# Reading an antibody interface on adenosylcobinamide kinase, one mutation at a time

The target is adenosylcobinamide kinase, a bacterial enzyme.

Target sequence, numbered from its first residue: MLDRHLSHLIVGGARSGKSRHCLHLARMLRARVAFVATAQAGDADMAARIARHRAERPPSWLTVEEPFDLPAACRRLTGRADLLLVDCLTLWVSNRLLRGDDDTAILRGADDLAAVMAARAASLLIVSNEVGAGVHPPTAAGLRFQDLLGLVNQRVAQAADRVTLMVAGIPLSVKDPSGTGSTDTPESPHDQPLQAP

Starting antibody Fv, each chain numbered sequentially as shown: VH: QVQLQQPGAELVKPGASVKLSCKASGYSSTGSFMHWVKQRPGRGLEWIGRINLVFGGTAYNEKFKSKATLTVDKPSSTAYMALSSLTSADSAVYYCARSRSASYPAGDYWGQGTTLTVSS VL: QAVVTQESALTTSPGETVTLTCRSSTGADIGFYLVNWVQEKPDHLFTGLIGGTDDRIPGVPARFSGSLIGDKAALTITGGQTEDEAIYFCALVQGSTAVFGGGTKLTVL

Folding the sequences together gives this model.
Amino acid sequence: MLDRHLSHLIVGGARSGKSRHCLHLARMLRARVAFVATAQAGDADMAARIARHRAERPPSWLTVEEPFDLPAACRRLTGRADLLLVDCLTLWVSNRLLRGDDDTAILRGADDLAAVMAARAASLLIVSNEVGAGVHPPTAAGLRFQDLLGLVNQRVAQAADRVTLMVAGIPLSVKDPSGTGSTDTPESPHDQPLQAP
Amino acid sequence: QVQLQQPGAELVKPGASVKLSCKASGYSSTGSFMHWVKQRPGRGLEWIGRINLVFGGTAYNEKFKSKATLTVDKPSSTAYMALSSLTSADSAVYYCARSRSASYPAGDYWGQGTTLTVSS
Amino acid sequence: QAVVTQESALTTSPGETVTLTCRSSTGADIGFYLVNWVQEKPDHLFTGLIGGTDDRIPGVPARFSGSLIGDKAALTITGGQTEDEAIYFCALVQGSTAVFGGGTKLTVL
Repeated sequence: MLDRHLSHLIVGGARSGKSRHCLHLARMLRARVAFVATAQAGDADMAARIARHRAERPPSWLTVEEPFDLPAACRRLTGRADLLLVDCLTLWVSNRLLRGDDDTAILRGADDLAAVMAARAASLLIVSNEVGAGVHPPTAAGLRFQDLLGLVNQRVAQAADRVTLMVAGIPLSVKDPSGTGSTDTPESPHDQPLQAP
Repeated sequence: QVQLQQPGAELVKPGASVKLSCKASGYSSTGSFMHWVKQRPGRGLEWIGRINLVFGGTAYNEKFKSKATLTVDKPSSTAYMALSSLTSADSAVYYCARSRSASYPAGDYWGQGTTLTVSS
Repeated sequence: QAVVTQESALTTSPGETVTLTCRSSTGADIGFYLVNWVQEKPDHLFTGLIGGTDDRIPGVPARFSGSLIGDKAALTITGGQTEDEAIYFCALVQGSTAVFGGGTKLTVL
């Protein structure tokens, strides 16, 4: 039995299988699970999706609805669960933007979540959407959301021990605890001040 | 200094519907949820449901899904609970409680309650 | 839906520590819930005390604390005062829904 808690970010596009893969990983760990849901029903279609997604989860899991203060909710749960499933950062960022929170406050929230991950008091399995690989949003608000979610994903990925990209239902390891997954890059030259001649 | 204002009493006949209001003043950005609670004498508290004041998303106690409908009017900062097909079992005091969390029906602020009497 | 059980009544004295408990009668592990505590004083004055099992709501005196003890949730009043005479309700929360218990009447003599 590993006695080390790990954090894992799973990213992918719509219908990429990211939530299903998250559930699969959680079931394999045989842990006490808390599911932290960020979704909010704004219409009947979203409500049906939420209900269907909930029906796929074991009834024994603690389910917590937290659309806004995700880091604080996770922190409180680390004493009660061995594994926290966070679904998802995408809706978390969207919820805060639609509430009128500014970008700085949302990015501080990402840093606060990273601190919860770094504390290693429980394992975290976090779902988000990959951004920037698809069609550009047609509005300025959509572009702002896409940019901000991308920045949140980067901060969370930096803190995560594992990062998985879901491609058409197939997991691709992007980062793992041995330092890298399939994204090992050589050290780039860093900028140094030029010395005056 | 948030206050939740509810009408003191409503008298209605069986079979009717009523819409109970809960108006917030001194609104705080940390109170994004409104919970509704029923109290009958000698029967304790029953959680009816809650509404997200930002998005309007609701969750209900299964017992009340066909009885209660929660809405919010953001311009007036007023939450509403409509109760339908009223019977004497619906006679109770109904409270609104505003909370920062969907998981906190305990509420940071409570209204004084509306006494609903359903009488034939 | 959970069935929530609380003591019907407890008596304490000023300065004493008293613990109120809350559990699910349907056998579900209390750790699968977030627990809330609400105080009702005699003129129908409700005050939220604890959310998230142990998260004291802002403005609530420090003598109130929430915890889990064995298969029960607990509200502990350390150094109880005469104004703490009230009815205390717990609520068990999971997912999008909550269920209140029947309440405990605390008498302070």

Everything below, structures and effects alike, is computed rather than measured: each effect comes from comparing the interface scores that a structure prediction model gives to two designs.

## Heavy-chain aromatics in CDR-H1 and CDR-H3

What happens if heavy-chain Phe33, in CDR-H1, becomes methionine (F33M)? The mutant scores far below the starting design, which remains the current lead. Phe33 rests against Pro67 and Phe68 of the target, a greasy patch on a loop. Met33 is also nonpolar, but the model cannot place it with confidence, so no replacement contact can be read from it. A likely reason is that a flexible, non-aromatic chain is a weaker partner for proline and phenylalanine than a flat ring.

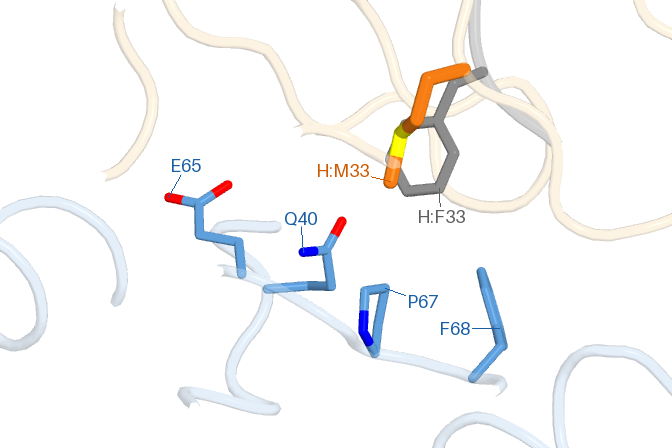
Close-up of heavy-chain F33M with target residues Gln40, Glu65, Pro67 and Phe68; the old side chain is gray, the new one orange and the target's residues blue. Throughout, dashed lines are the polar contacts of just the one model drawn; the discussion ignores those that don't recur across predictions.

Does heavy-chain Tyr104, in CDR-H3, need its hydroxyl, or will phenylalanine do (Y104F)? The mutant is inferior by the score, and the current lead stands. Tyr104 hydrogen-bonds to target Arg76. Phe104 still lies against that arginine, but it has no hydroxyl and the hydrogen bond is gone. Elsewhere, heavy-chain Phe33 loses its contact with target Phe68. The missing polar group probably accounts for at least part of the drop, since arginine is rich in hydrogen-bonding groups that a plain ring cannot satisfy.

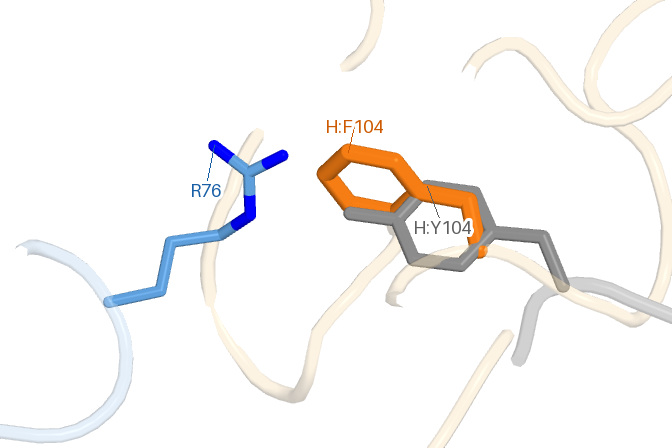
Close-up of heavy-chain Y104F with target residue Arg76.

## The light-chain CDR-L3 tip

Two neighbors in light-chain CDR-L3 change together next: Q94N/G95D. Does the pair help or hurt? It is a better predicted binder than the starting design and becomes the current lead. Gln94 had touched target Leu62 and used its side chain to hydrogen-bond to the backbone of Trp61. Asn94 keeps the Leu62 contact, but its side chain now bonds to the backbone of Thr63. Gly95 offered only a backbone-to-backbone hydrogen bond with Thr63. Asp95 keeps that bond and adds a salt bridge with target Arg54. The new pairing of opposite charges is a plausible source of the gain, though the two mutations were not separated here.

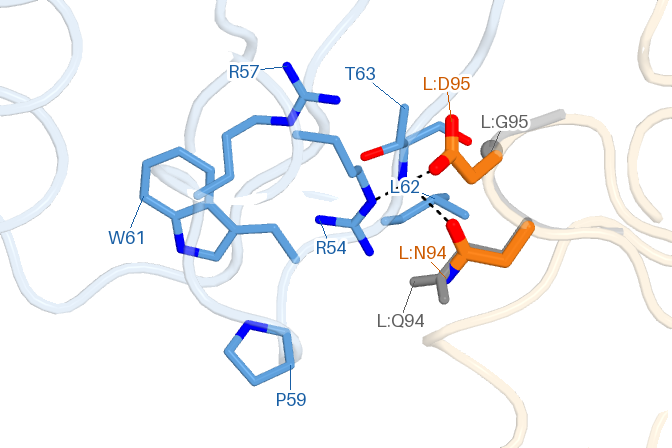
Close-up of light-chain Q94N/G95D with target residues Arg54, Arg57, Pro59, Trp61, Leu62 and Thr63.

## The CDR-H2 loop

Heavy-chain Gly57, in CDR-H2, has no side chain and only grazes target Ala41. What does a small polar one do there (G57S)? The mutant is predicted to stabilize the complex, and it takes over as the current lead. Ser57 forms a hydrogen bond to target Gln40. Serine is small and polar, which seems to suit a spot beside a polar glutamine.

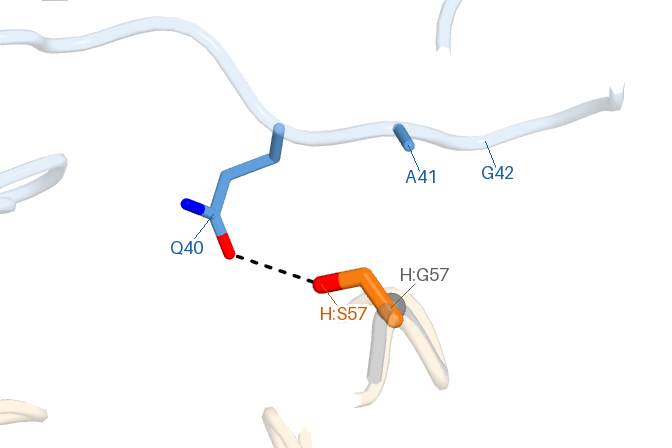
Close-up of heavy-chain G57S with target residues Gln40, Ala41 and Gly42.

Two positions back, could heavy-chain Phe55 also be replaced by serine (F55S)? This mutant is far inferior by the score, so Phe55 stays. The phenylalanine touches four target residues: Gln40, Phe68, Asn95 and Leu98. Ser55 keeps only Gln40, and the hydrogen bond from Ser57 to Gln40 disappears as well. Tyr104 regains its hydrogen bond to Arg76, a contact absent from the current lead, but that does not make up the difference. The simplest inference is that serine is too small and too polar to replace the ring's contacts with Phe68 and Leu98.

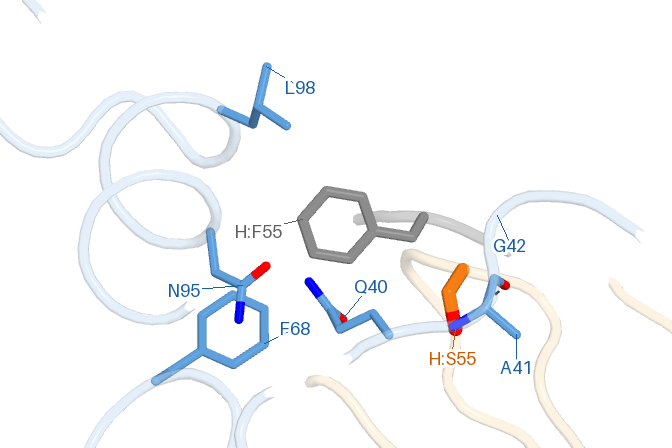
Close-up of heavy-chain F55S with target residues Gln40, Ala41, Gly42, Phe68, Asn95 and Leu98.

## Light-chain CDR-L1, with its neighbors in CDR-L3 and CDR-L2

Can the light chain give up an aromatic ring and its new acid together (F32Q/D95G)? The score hardly moves, and the current lead is kept. In CDR-L1, Gln32 sits against target Ser60 just as Phe32 did. In CDR-L3, Gly95 holds on to the backbone bond with Thr63 but loses the salt bridge with Arg54. Meanwhile Asn94 gains a hydrogen bond to that same arginine, which may offset the lost charge pair. With two mutations made at once, opposing effects could also be canceling.

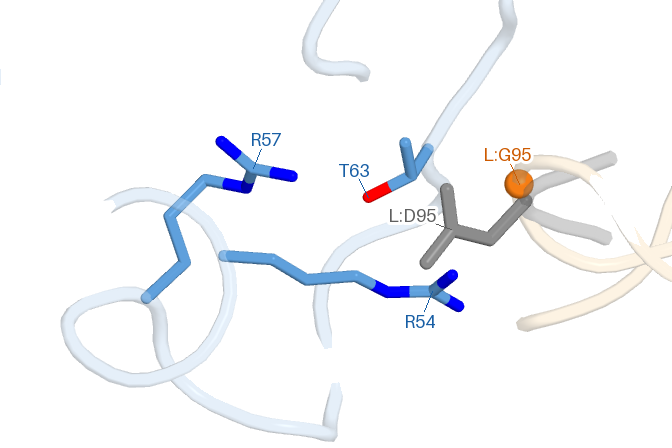
Close-up of light-chain D95G with target residues Arg54, Arg57 and Thr63.

Light-chain Leu34, also in CDR-L1, meets target Leu62 and Val64. Would a larger nonpolar side chain do better (L34F)? The mutant is predicted to destabilize the complex by a wide margin, and leucine remains. Phe34 still reaches Val64 and gains Leu77, but it gives up Leu62. Around it, Phe32 loses Ser60 and Asn94 loses its hydrogen bond to the backbone of Thr63, while Tyr104 gains contacts with Arg76. The chemistry is still greasy, so size is the likelier problem: the bulkier ring appears to disturb its neighbors.

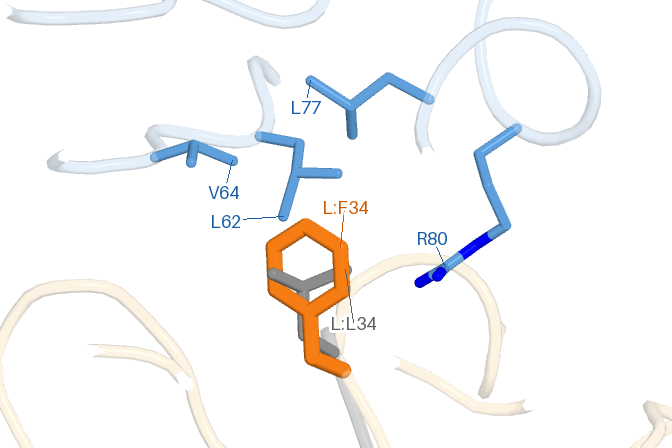
Close-up of light-chain L34F with target residues Leu62, Val64, Leu77 and Arg80.

What if light-chain Phe32 gains a hydroxyl while Asp55, in CDR-L2, switches charge (F32Y/D55R)? This is a much poorer predicted binder, and the current lead holds. Phe32 had rested against Ser60, and Asp55 had formed a salt bridge with target Arg76. Neither new side chain is placed confidently. An arginine facing Arg76 would set like charges against each other, which could explain much of the fall, although this mutant alone cannot divide the blame.

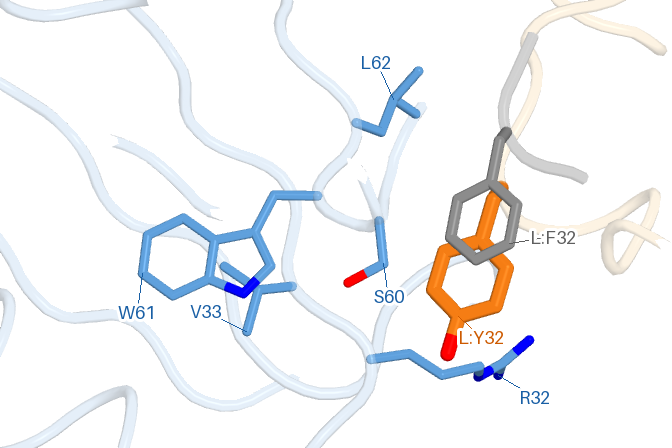
Close-up of light-chain F32Y with target residues Arg32, Val33, Ser60, Trp61 and Leu62.

Light-chain Tyr33 hydrogen-bonds to target Arg80 through its backbone, not its side chain. Does that make the side chain free to change (Y33D)? Apparently not: the mutant scores far below the current lead, which is retained. Asp33 has no steady contact with the target, and the backbone hydrogen bond from neighboring Gly31 to Arg80 vanishes too. Phe32 moves from Ser60 to Arg32, Leu62 and Arg80. Trading a large aromatic side chain for a small charged one may unsettle this stretch of the loop, even though the ring itself had no listed contact.

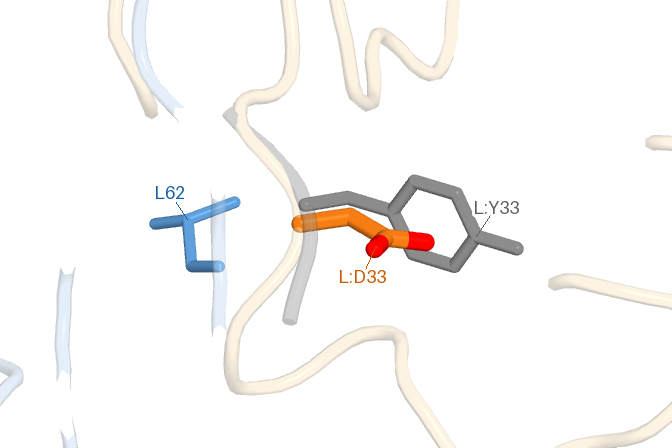
Close-up of light-chain Y33D with target residue Leu62.

Now F32Y returns with a different partner, heavy-chain S29N in CDR-H1. Where does heavy-chain S29N with light-chain F32Y land? Level with the current lead, which therefore stays. Residue 29 has no steady contact with the target as either serine or asparagine. Tyr32 takes Phe32's place against Ser60, and light-chain Ser96 also comes to rest against target Glu65. Tyrosine is still an aromatic ring of similar size, so an even result is unsurprising. It also makes D55R the stronger suspect in the earlier pair.

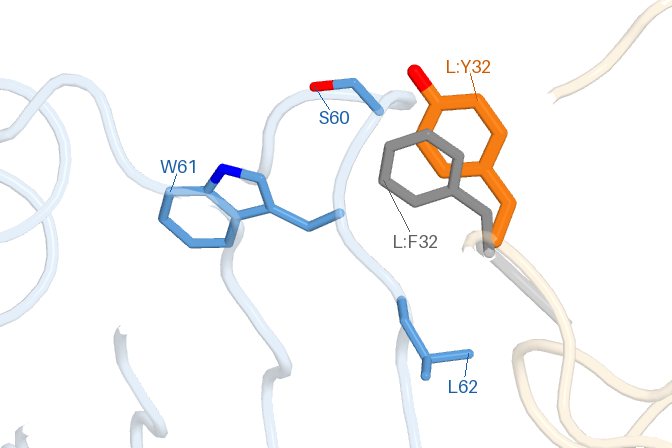
Close-up of light-chain F32Y with target residues Ser60, Trp61 and Leu62.

## Back to CDR-L3 and CDR-H2

Asp95 brought a salt bridge to CDR-L3, so what would an acid do next door, in light-chain S96D paired with heavy-chain S29V? The double mutant is inferior by the score and is not carried forward. Val29, like Ser29, makes no steady contact. Ser96 had hydrogen-bonded to target Glu65, whereas Asp96 loses that bond and merely brushes Arg54. Placing a negative charge near the negative Glu65 is a reasonable explanation, though S29V cannot be ruled out as a contributor.

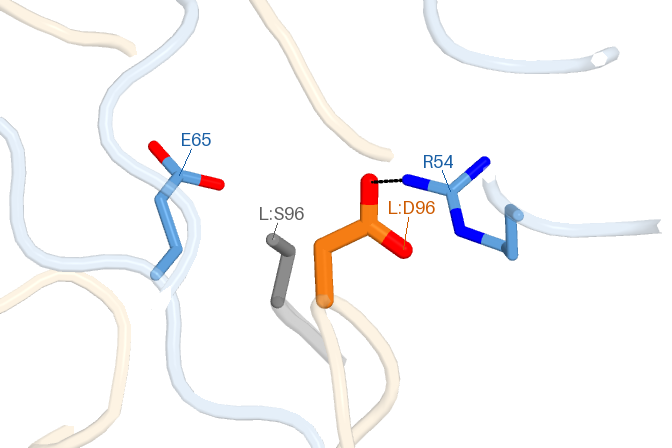
Close-up of light-chain S96D with target residues Arg54 and Glu65.

If serine at heavy-chain position 57 can reach Gln40, would a large aromatic residue do more (S57Y)? The mutant scores below the current lead, and Ser57 stays. Tyr57 spreads over Gln40, Ala41 and Gly42, yet the hydrogen bond to Gln40 is lost and Phe55 no longer touches that glutamine. More contact is not a better score here; the bulk of tyrosine probably costs more than its added surface returns.

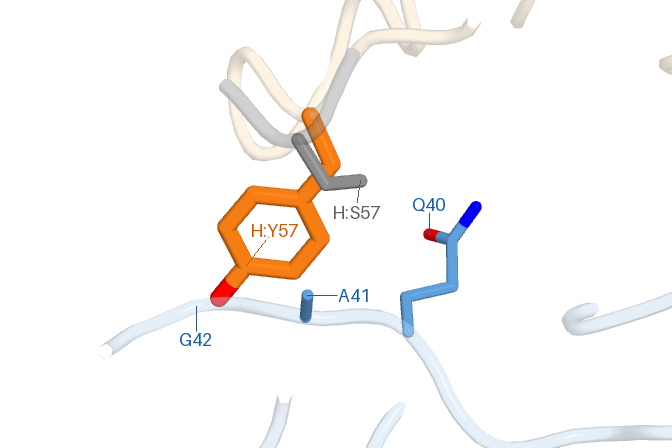
Close-up of heavy-chain S57Y with target residues Gln40, Ala41 and Gly42.

## CDR-L2 facing Arg80, and the edge of CDR-H1

Light-chain Thr53, in CDR-L2, hydrogen-bonds to target Arg80. Might an acid improve on that, with heavy-chain T30W changed alongside light-chain T53E? The pair is predicted to destabilize the complex severely, and the current lead is unchanged. Glu53 does form a salt bridge with Arg80, as its charge would suggest. Trp30 makes no steady contact, where Thr30 had just skimmed target Arg99. The listed contacts do not explain so large a loss, and the pair does not show which mutation causes it.

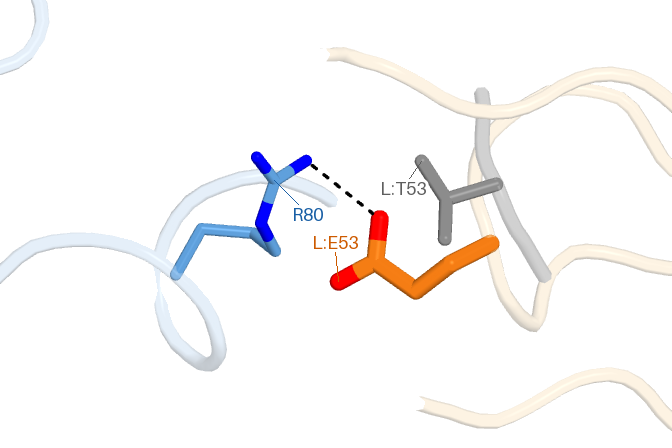
Close-up of light-chain T53E with target residue Arg80.

Would an aromatic residue suit position 53 better, in light-chain I30W/T53Y? This pair is also a far poorer predicted binder, and neither mutation is kept. Tyr53 lies against Arg80 but lacks Thr53's hydrogen bond. Trp30, in CDR-L1, has no steady contact, and Gly31's backbone hydrogen bond to Arg80 is lost. Two bulky side chains may be crowding this area, but their effects remain entangled.

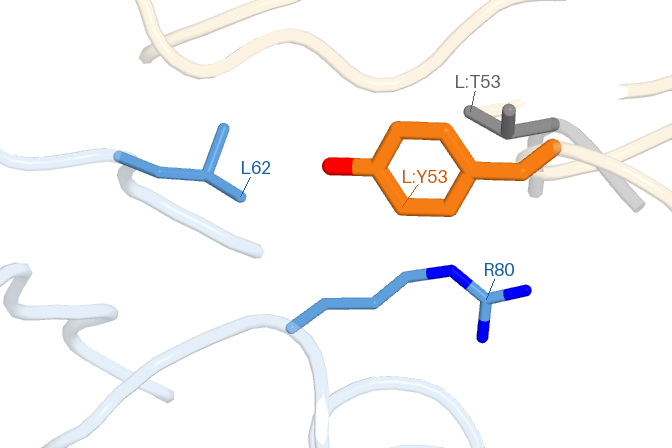
Close-up of light-chain T53Y with target residues Leu62 and Arg80.

What does an aromatic residue do at heavy-chain position 30 on its own (T30Y)? It scores below the current lead, so threonine stays. Tyr30 loses even Thr30's faint contact with Arg99 and finds nothing steady in its place. That contact was so slight that its loss hardly explains the result.

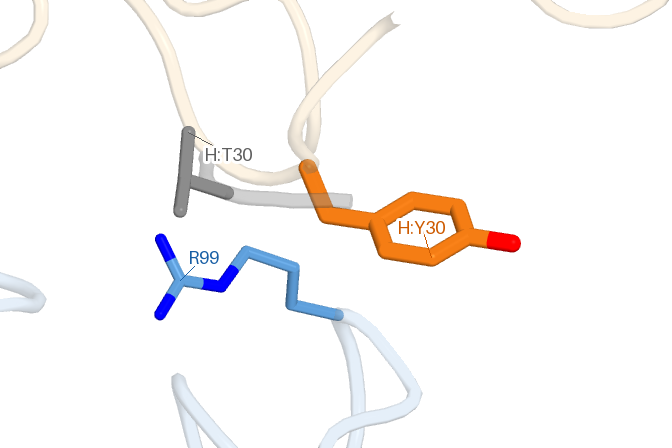
Close-up of heavy-chain T30Y with target residue Arg99.

## The assembled interface

The overall best is the starting design with heavy-chain G57S and light-chain Q94N/G95D. It scores far above the start, and its interface is predicted with confidence.

Final design: VH: QVQLQQPGAELVKPGASVKLSCKASGYSSTGSFMHWVKQRPGRGLEWIGRINLVFGSTAYNEKFKSKATLTVDKPSSTAYMALSSLTSADSAVYYCARSRSASYPAGDYWGQGTTLTVSS VL: QAVVTQESALTTSPGETVTLTCRSSTGADIGFYLVNWVQEKPDHLFTGLIGGTDDRIPGVPARFSGSLIGDKAALTITGGQTEDEAIYFCALVNDSTAVFGGGTKLTVL

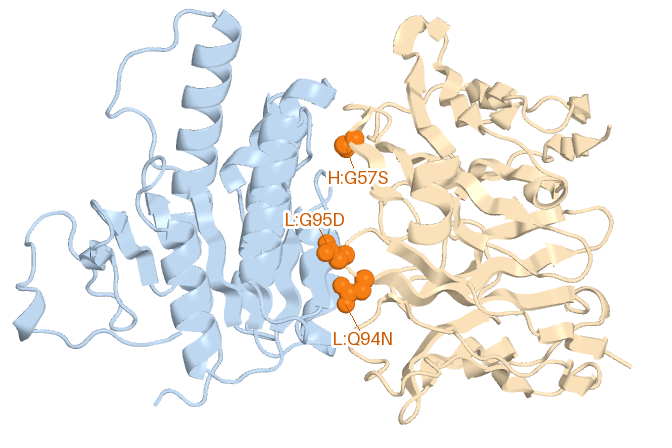
The whole final complex, with the target pale blue, the binder pale orange and the side chains that differ from the start shown as orange spheres.

## What this target wants from a binder

The predictions favor aromatic rings from the heavy chain at the target's Phe68 patch. Phe33 and Phe55 both meet it, and replacing either with a non-aromatic residue is costly. Beside them, position 57 favors a small polar side chain: serine scores above both glycine and tyrosine.

On the light chain, Leu34 suits the nonpolar strand residues Leu62 and Val64, and a larger ring there is heavily penalized. Tyr33 is also worth keeping, even though its listed contact comes from the backbone. Position 32 looks more forgiving, since glutamine and tyrosine each appear in a pair that matches the lead.

Charge should be matched locally. Asp55 pairs with Arg76, and reversing its charge is probably harmful, though that was seen only in a pair. Asp95 pairs with Arg54 and arrived with a gain, but a pair that removed it scored about the same, so its own value is uncertain. Near Glu65, serine at position 96 looks safer than another acid.

Finally, avoid bulk that finds no partner, as with tyrosine at heavy-chain position 30, and avoid judging a mutation by a single new contact. Glu53 gains a salt bridge in a much poorer mutant, and the hydrogen bond between Tyr104 and Arg76 reappears in several designs that score below the lead. The predictions favor side chains that add a contact while leaving their neighbors' contacts in place.